# Fitting a minibinder to a HAD family hydrolase

The surface we are looking at belongs to a HAD family hydrolase from Actinomycetes. Its helices present a hydrophobic patch of valine, leucine and proline, with an aspartate at one edge and a group of lysine and arginine side chains at another.

Here is the target: MATGQAVAFFDVDETLIAAKSMVAFWQHWAPDRPDELVTLLTGPLTRAERNRAYFRLFAGVPADRLRAAGQDWYRSFRTGPDAFLPGSVAALRGHLTAGHRIALVSGSCRELLAPLAEELGAELILCTEPELDRTGRLTGEVAEPMIGEAKAAAVRRTIAALGLRTADCYAYGDDATDLPMLLAVGHPVAVGTDAGLAEQAARAGWRVLGN

And here is the starting minibinder, 76 residues long: MSKKEMKEVFKRMIKYYREHGFDSEQRKAINDALNALWDGDDDDDDPDVIKRLQEALDTLIRSLGGDFYDEFKREE

Co-folded model of the target and the binder:
């Protein structure tokens, strides 16, 4: 049992990797159809609504096909010279050396995140879970986009399920929508230069990590 | 140009390029624009987002030659 250990929770996009992974994946998945992504990004949707709209683009797709495409995308992506954010990856590796467990927390899905988690040694993935029908195809729906307060709720549930104290755990995020997750742990770390996050970090005395 | 206006120009340009194909420079510009839009709310006037979107549009416009502003943008 891992009682007494800490978990370090990492946002993925612009925290561990230098990409918006769902944007990059769409360009891999449907390079001849960027207009479908443009439509949802130029409309009047909230972040959570965009997440739902993104997964609707995959309605009818077999989960195994999505998983294989995610593996293919990652295999190509990871070879880029600036694919990973070195300060954040170094922090992640430091947690592993200290005996801490690693969780990825992302609005993306397991099909896209799994190869990254495997490479980095993240044993936990807290992500948006697309709904599957009885034949294993995505319906296009999700119950709860892993955005904002949903991230914080997932972090709190994970800490409680592992019998850990929030005071001992870490969270890394780069954007103001990560504030609920960062507030859910005793060791929040602000990554990068987002102005809203920087203001909170300064007020609260949070560690700031550059890359 | 406002962020709303840039979004509308971008949508029109993407339809044009989808019908005519994308080269690697155009794909990079499209990706840069999509990344700039991904984190934004409709009412967010973050100067960095606006700058990145403008730069991407300038690249796409350069690919069409000098007539874009005369032909496409005047329809705002």
């Amino acid at each position: 049992m891992a009682t007494g250990q800490a978990v370090a929770f990492f946002d993925v996009d612009e925290t561990l990797i230098a990409a918006k992974s769902m944007v990059a994946f769409w360009q891999h998945w449907a390079p001849d159809r960027p207009d479908e992504l443009v439509t949802l990004l130029t409309g009047p949707l909230t972040r959570a609504e965009r997440n739902r709209a993104y997964f609707r683009l995959f309605a009818g797709v077999p989960a195994d096909r999505l998983r294989a495409a995610g593996q293919d995308w990652y295999r190509s992506f990871r070879t880029g010279p600036d694919a990973f954010l070195p300060g954040s990856v170094a922090a992640l590796r430091g947690h592993l050396t200290a005996g801490h467990r690693i969780a990825l927390v992302s609005g993306s899905c397991r099909e896209l995140l799994a190869p990254l988690a495997e490479e980095l040694g993240a044993e936990l993935i807290l992500c948006t879970e697309p709904e599957l029908d009885r034949t294993g195809r995505l319906t296009g729906e999700v119950a709860e986009p892993m955005i904002g307060e949903a991230k914080a709720a997932a972090v709190r549930r994970t800490i409680a399920a592992l019998g850990l104290r929030t005071a001992d755990c870490y969270a890394y995020g780069d954007d103001a929508t990560d504030l609920p997750m960062l507030l859910a742990v005793g060791h929040p770390v602000a990554v990068g230069t987002d102005a809203g996050l920087a203001e909170q970090a300064a007020r609260a005395g949070w560690r700031v990590l550059g890359n | 140009m406002s962020k709303k206006e840039m979004k509308e120009v971008f949508k029109r340009m993407i339809k044009y390029y989808r019908e005519h194909g994308f080269d690697s420079e155009q794909r990079k510009a499209i990706n840069d624009a999509l990344n700039a839009l991904w984190d934004g709310d409709d009412d967010d006037d973050d100067p960095d987002v606006i700058k990145r979107l403008q730069e991407a549009l300038d690249t796409l416009i350069r690919s069409l030659g000098g007539d874009f502003y005369d032909e496409f943008k005047r329809e705002e």

Every structure and binding outcome here was predicted by computer, not measured.

The binder's first helix laid Phe10 and Ile14 against target Val38, while its second set Leu34, Leu37 and Trp38 against target Leu41. Each round made changes to the best design so far, which I'll call the parent.

## Round 1: F10N/F22Y/L37G/D42S

For predicted binding, F10N/F22Y/L37G/D42S was severely detrimental. The variant could not be placed reliably on the target, so we have no new contacts to inspect. Binder Phe10 and Leu37 had covered target Val38 and Leu41, and losing those hydrophobic side chains was a plausible cause, though no change was isolated.

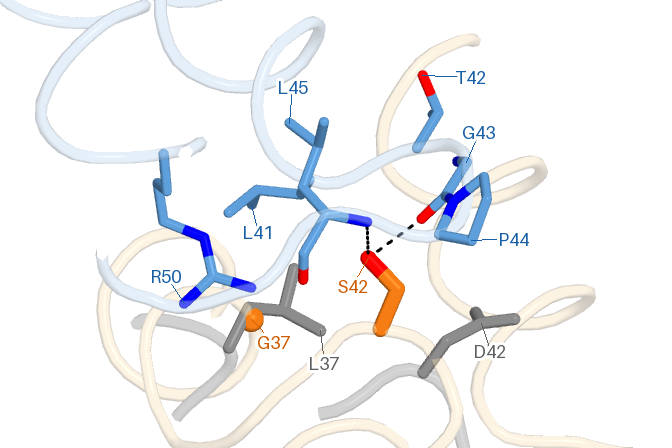
D42S and L37G near target Leu41, Pro44 and Arg50, with old side chains gray, new ones orange and target residues blue. These views use one predicted model apiece and draw its polar contacts as dashes; the text follows the consensus of the predictions, so the two can differ.

## Round 2: L34M

When L34M was applied, predicted binding went up, and this became the parent. In the binder's second helix, methionine kept leucine's contacts with target Val23, Leu37, Val38 and Leu41, and also reached Gln27 and Pro34. Its longer, flexible chain probably followed the patch more closely. Elsewhere, binder Arg27 gained a hydrogen bond to the backbone of target Pro31, and binder Asp39 a salt bridge to target Arg47.

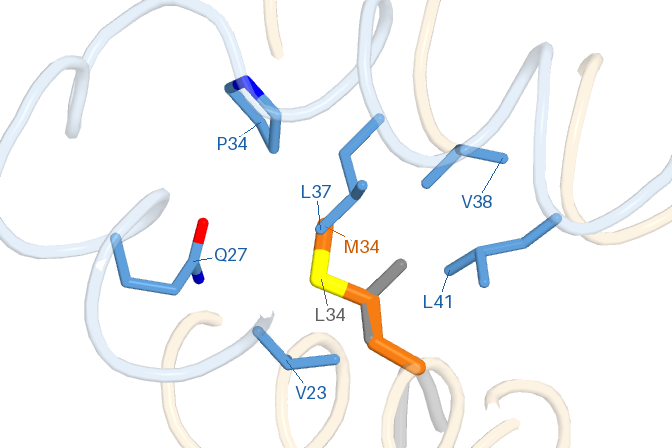
L34M among target Val23, Gln27, Pro34, Leu37, Val38 and Leu41.

## Round 3: K7F/K11Q/R18K/R27K

Against K7F/K11Q/R18K/R27K, the parent remained the better predicted binder. Binder Phe7 and Gln11 both met target Thr42, and binder Lys18 preserved the salt bridge to target Asp35. Binder Lys27, however, lost arginine's hydrogen bond to target Pro31, which may have contributed to the decline.

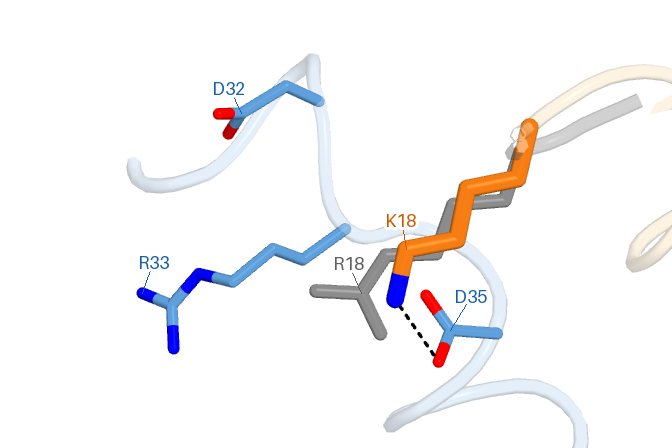
R18K beside target Asp32, Arg33 and Asp35.

## Round 4: I14V/I30T/N35S/W38M

Under I14V/I30T/N35S/W38M, the modelled interface became neither clearly stronger nor weaker, so the parent stayed. The first three changes preserved their contacts. Binder Met38 gave up tryptophan's packing against target Lys20, Met22, Arg50 and Tyr54 but still touched Val23 and Leu41, suggesting that the full ring was dispensable in this combination.

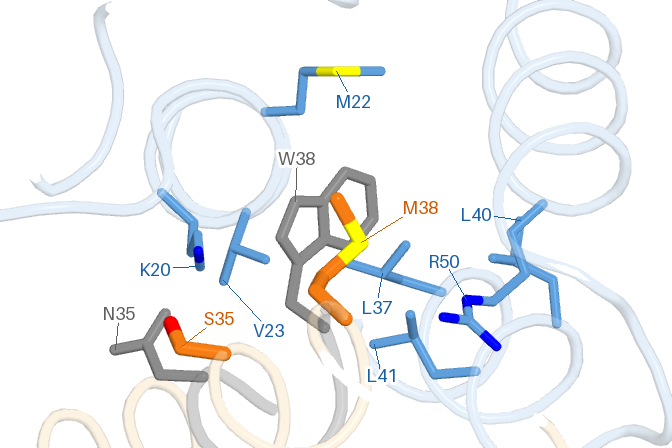
W38M and N35S near target Lys20, Met22, Val23, Leu41 and Arg50.

## Round 5: L37K

Taken alone, L37K was predicted to bind far less tightly than the parent. Binder Leu37 had rested against target Leu41, and with lysine no dependable complex emerged. A charge was probably costly at this hydrophobic spot, modest as the original contact looked.

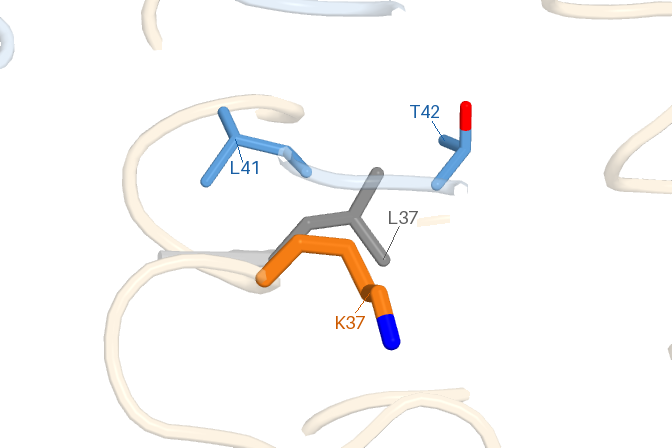
L37K beside target Leu41 and Thr42.

## Round 6: M34F/L37I

The verdict on M34F/L37I was greatly diminished predicted affinity. Both new side chains touched the same target residues as before, so those contacts don't explain it. A rigid ring or a beta-branched chain may have fitted less well, and binder Lys7 now sat near the like charge of target Arg50.

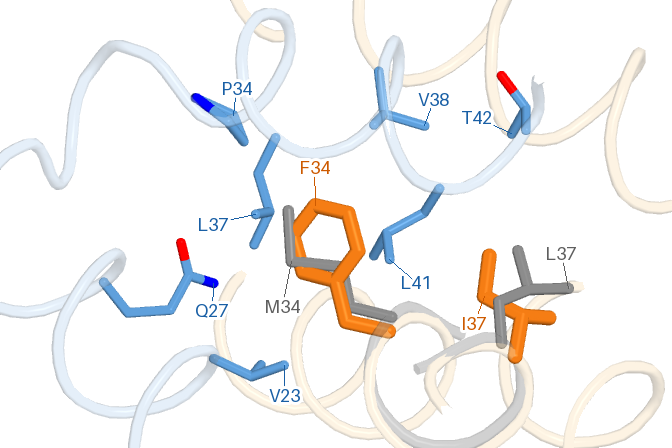
M34F and L37I against target Val23, Pro34, Val38 and Leu41.

## Round 7: K7E/D39N

For binding, K7E/D39N was computed to be detrimental. Binder Glu7 still leaned on target Thr42. In the binder's loop, Asp39 had formed salt bridges with target Lys20 and Arg47, whereas neutral asparagine offered only a hydrogen bond to Lys20. Lost charge pairing was a likely cause, though K7E may have shared the blame.

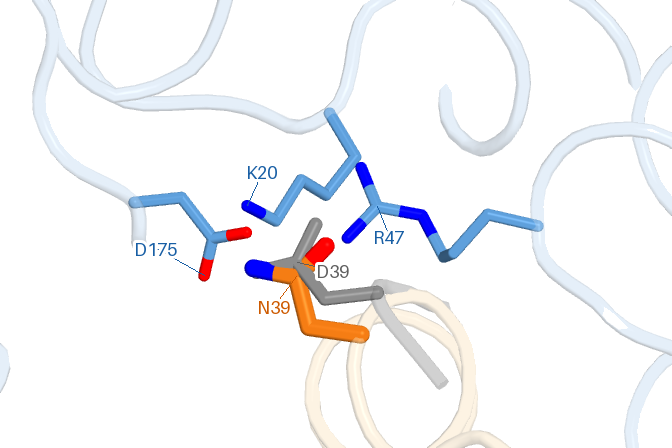
D39N near target Lys20, Arg47 and Asp175.

## Round 8: F10Q/D39E

With F10Q/D39E applied, expected binding went down sharply, and the binder's position became uncertain. Glutamine put a polar group where binder Phe10 had met target Val38. Glutamate kept the charge of binder Asp39 but lengthened its reach. Either could have upset the fit.

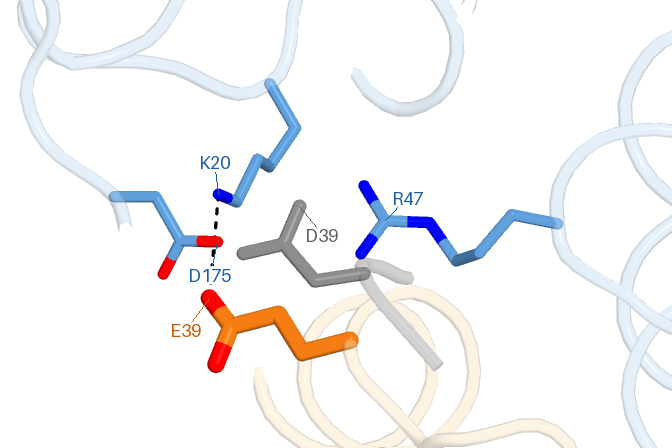
D39E near target Lys20, Arg47 and Asp175.

## Round 9: F10W/F22Y

Faced with F10W/F22Y, the parent was by far the better predicted binder. Binder Tyr22 still lay against target Pro34, but Trp10 lost phenylalanine's contact with target Val38, and binder Asp39 lost its bridge to target Arg47. Perhaps the larger ring at position 10 shifted how the binder sat.

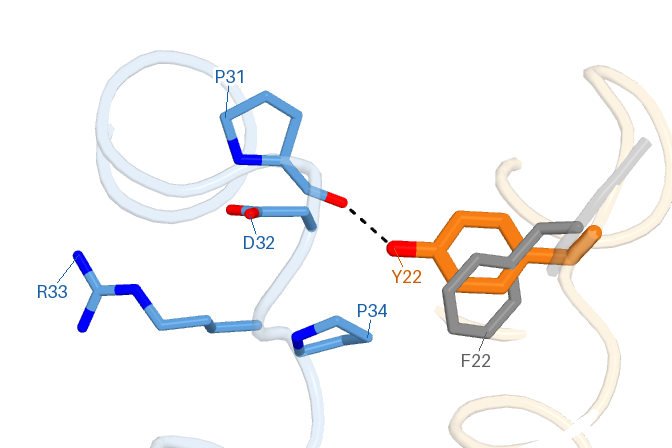
F22Y beside target Pro31, Asp32, Arg33 and Pro34.

## Round 10: I14V/F22L/M34L/D39N

Under I14V/F22L/M34L/D39N, the predicted interface became much weaker. Binder Val14 and Leu22 kept their partners. But binder Leu34 no longer reached target Gln27 and Pro34, and Asn39 again forfeited the salt bridges. Reversing a helpful change while removing a charge probably compounded the damage.

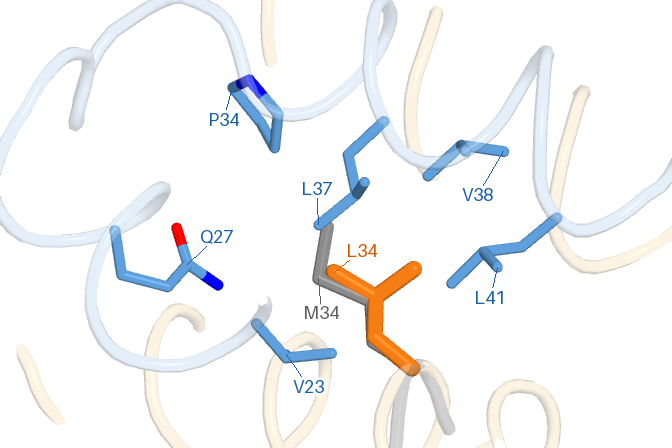
M34L among target Val23, Gln27, Pro34, Leu37, Val38 and Leu41.

## Round 11: K11R/Y17F

The K11R/Y17F variant was predicted to bind more tightly than the parent, and replaced it. In the binder's first helix, Lys11 had simply rested on target Thr42. Arginine, with its forked guanidinium group, added hydrogen bonds to that residue's side chain and backbone. Binder position 17 made no lasting target contact either way, so arginine seemed the likelier contributor, although it was never tested alone.

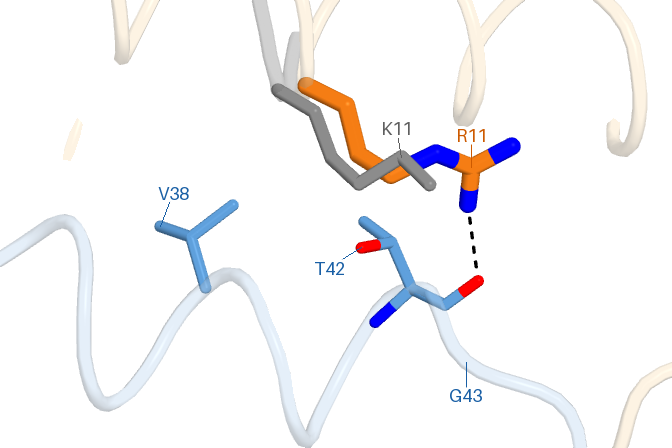
K11R near target Val38, Thr42 and Gly43.

## Round 12: N31H

The verdict on N31H was predicted affinity roughly retained, and the parent stayed. Binder Asn31 had only grazed target Val23 and Gln27. Histidine settled against both, reached target Ala24 and hydrogen-bonded to Gln27. Notice that these extra contacts brought no clear gain.

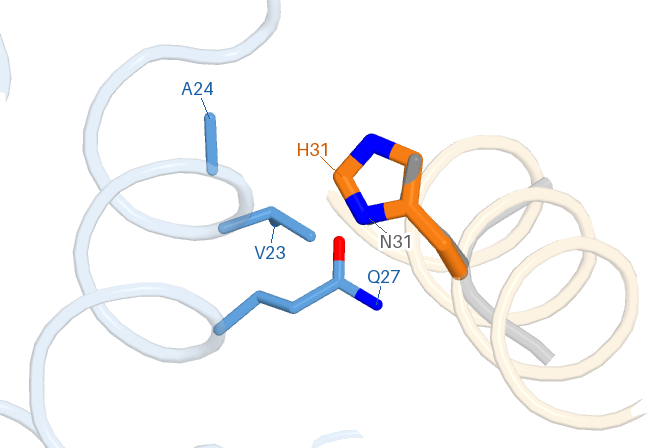
N31H against target Val23, Ala24 and Gln27.

## Round 13: G40R/D41E

For modelled binding, G40R/D41E was about neutral and was not kept. Binder Arg40 lost glycine's backbone hydrogen bond to target Arg50, while binder Glu41 gained packing against target Thr46 and Arg47 and a hydrogen bond to the latter's backbone. Loss and gain may have cancelled.

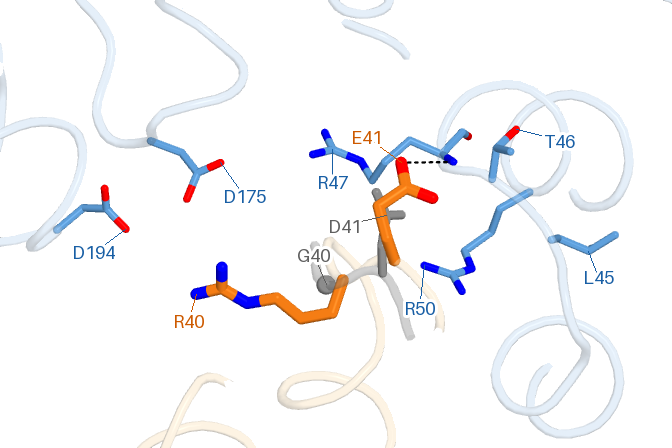
D41E and G40R near target Thr46, Arg47, Arg50 and Asp175.

## Round 14: R27V/N35Q/L37E/D41Q

Once R27V/N35Q/L37E/D41Q was applied, predicted binding fell steeply, leaving no trustworthy bound arrangement. Valine could not supply binder Arg27's hydrogen bond, and glutamate put a charge where binder Leu37 had met target Leu41. Together with L37K, this suggested that neither charge suited that spot.

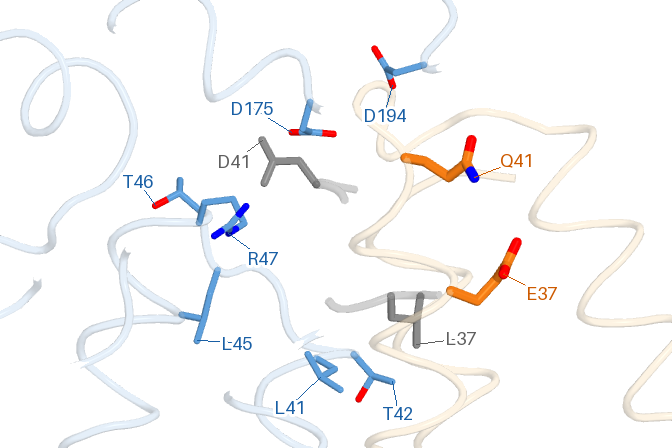
D41Q and L37E, with the variant laid onto the parent's pose, near target Leu41, Thr42, Thr46 and Arg47.

## Round 15: F22A/L37Y/D41R/D46A

Compared with F22A/L37Y/D41R/D46A, the parent remained much the better predicted binder. Binder Ala22 no longer reached target Pro34, and binder Arg41 and Ala46 found no stable partners. Binder Tyr37 touched target Leu41 and Thr42, but its neighbour Trp38 lost hold of target Arg50. Both lost packing and added bulk could have mattered.

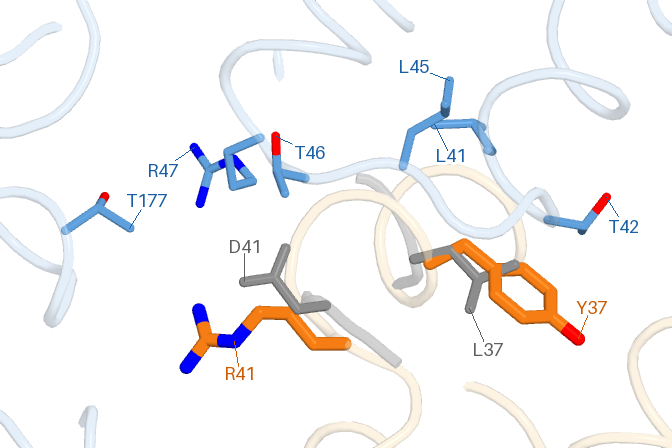
L37Y and D41R near target Leu41, Thr42, Thr46 and Arg47.

## Round 16: F22Y/N31H/N35T/D42P

Under F22Y/N31H/N35T/D42P, the predicted interface became stronger, and all four changes were kept. Binder Tyr22 traded packing against target Pro34 for a hydrogen bond to the backbone of target Pro31. Binder His31 repeated its earlier contacts, and Thr35 stayed against target Lys20. Binder Pro42 nestled against target Pro44 and Leu45, where aspartate had hardly engaged, and may have stiffened the loop. Since N31H alone was neutral, the gain presumably needed at least one of its companions.

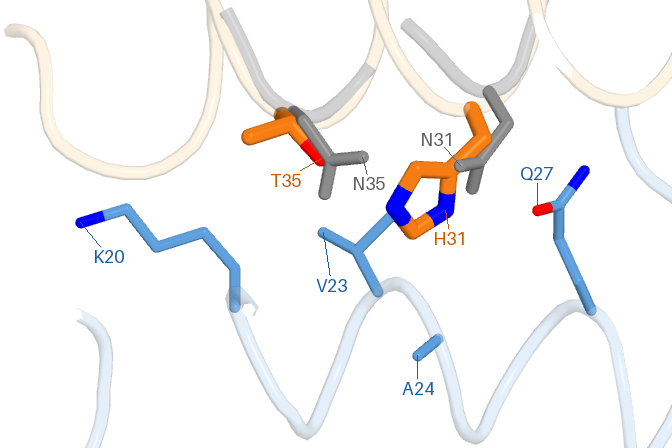
N31H and N35T near target Lys20, Val23, Ala24 and Gln27.

## K11R/Y17F/F22Y/N31H/L34M/N35T/D42P, and what this target wants

The best design carried these changes from rounds 2, 11 and 16. It was predicted to bind far better than the start, with a confidently modelled interface.

Here is its sequence: MSKKEMKEVFRRMIKYFREHGYDSEQRKAIHDAMTALWDGDPDDDDPDVIKRLQEALDTLIRSLGGDFYDEFKREE

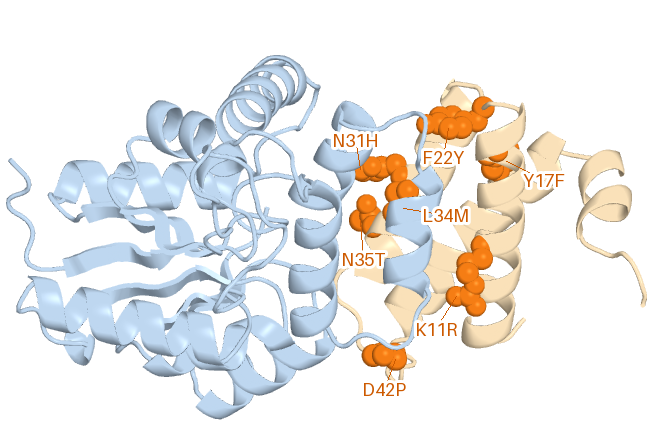
The whole final complex, with the target pale blue, the binder pale orange and side chains that differ from the start as orange spheres.

The predictions favored a closely fitted hydrophobic centre: flexible methionine at binder position 34, leucine at 37 against target Leu41, and phenylalanine at 10 against target Val38. Single changes supported the first two, while the case for Phe10 rested on combinations. Binder Ile14 and Trp38 completed the patch, though smaller hydrophobic residues were tolerated there in one variant.

Around that centre, they favored matched polar partners: binder Asp39 for target Lys20 and Arg47, a positive side chain at binder position 18 for target Asp35, and arginines at binder positions 11 and 27. Binder Tyr22, His31, Thr35 and Pro42 were favored as a set.

They disfavored charge at binder position 37, and every variant that replaced binder Phe10, Leu37 or Asp39 fared worse, even with similar side chains. The favored route was to preserve those residues and refine the fit around them.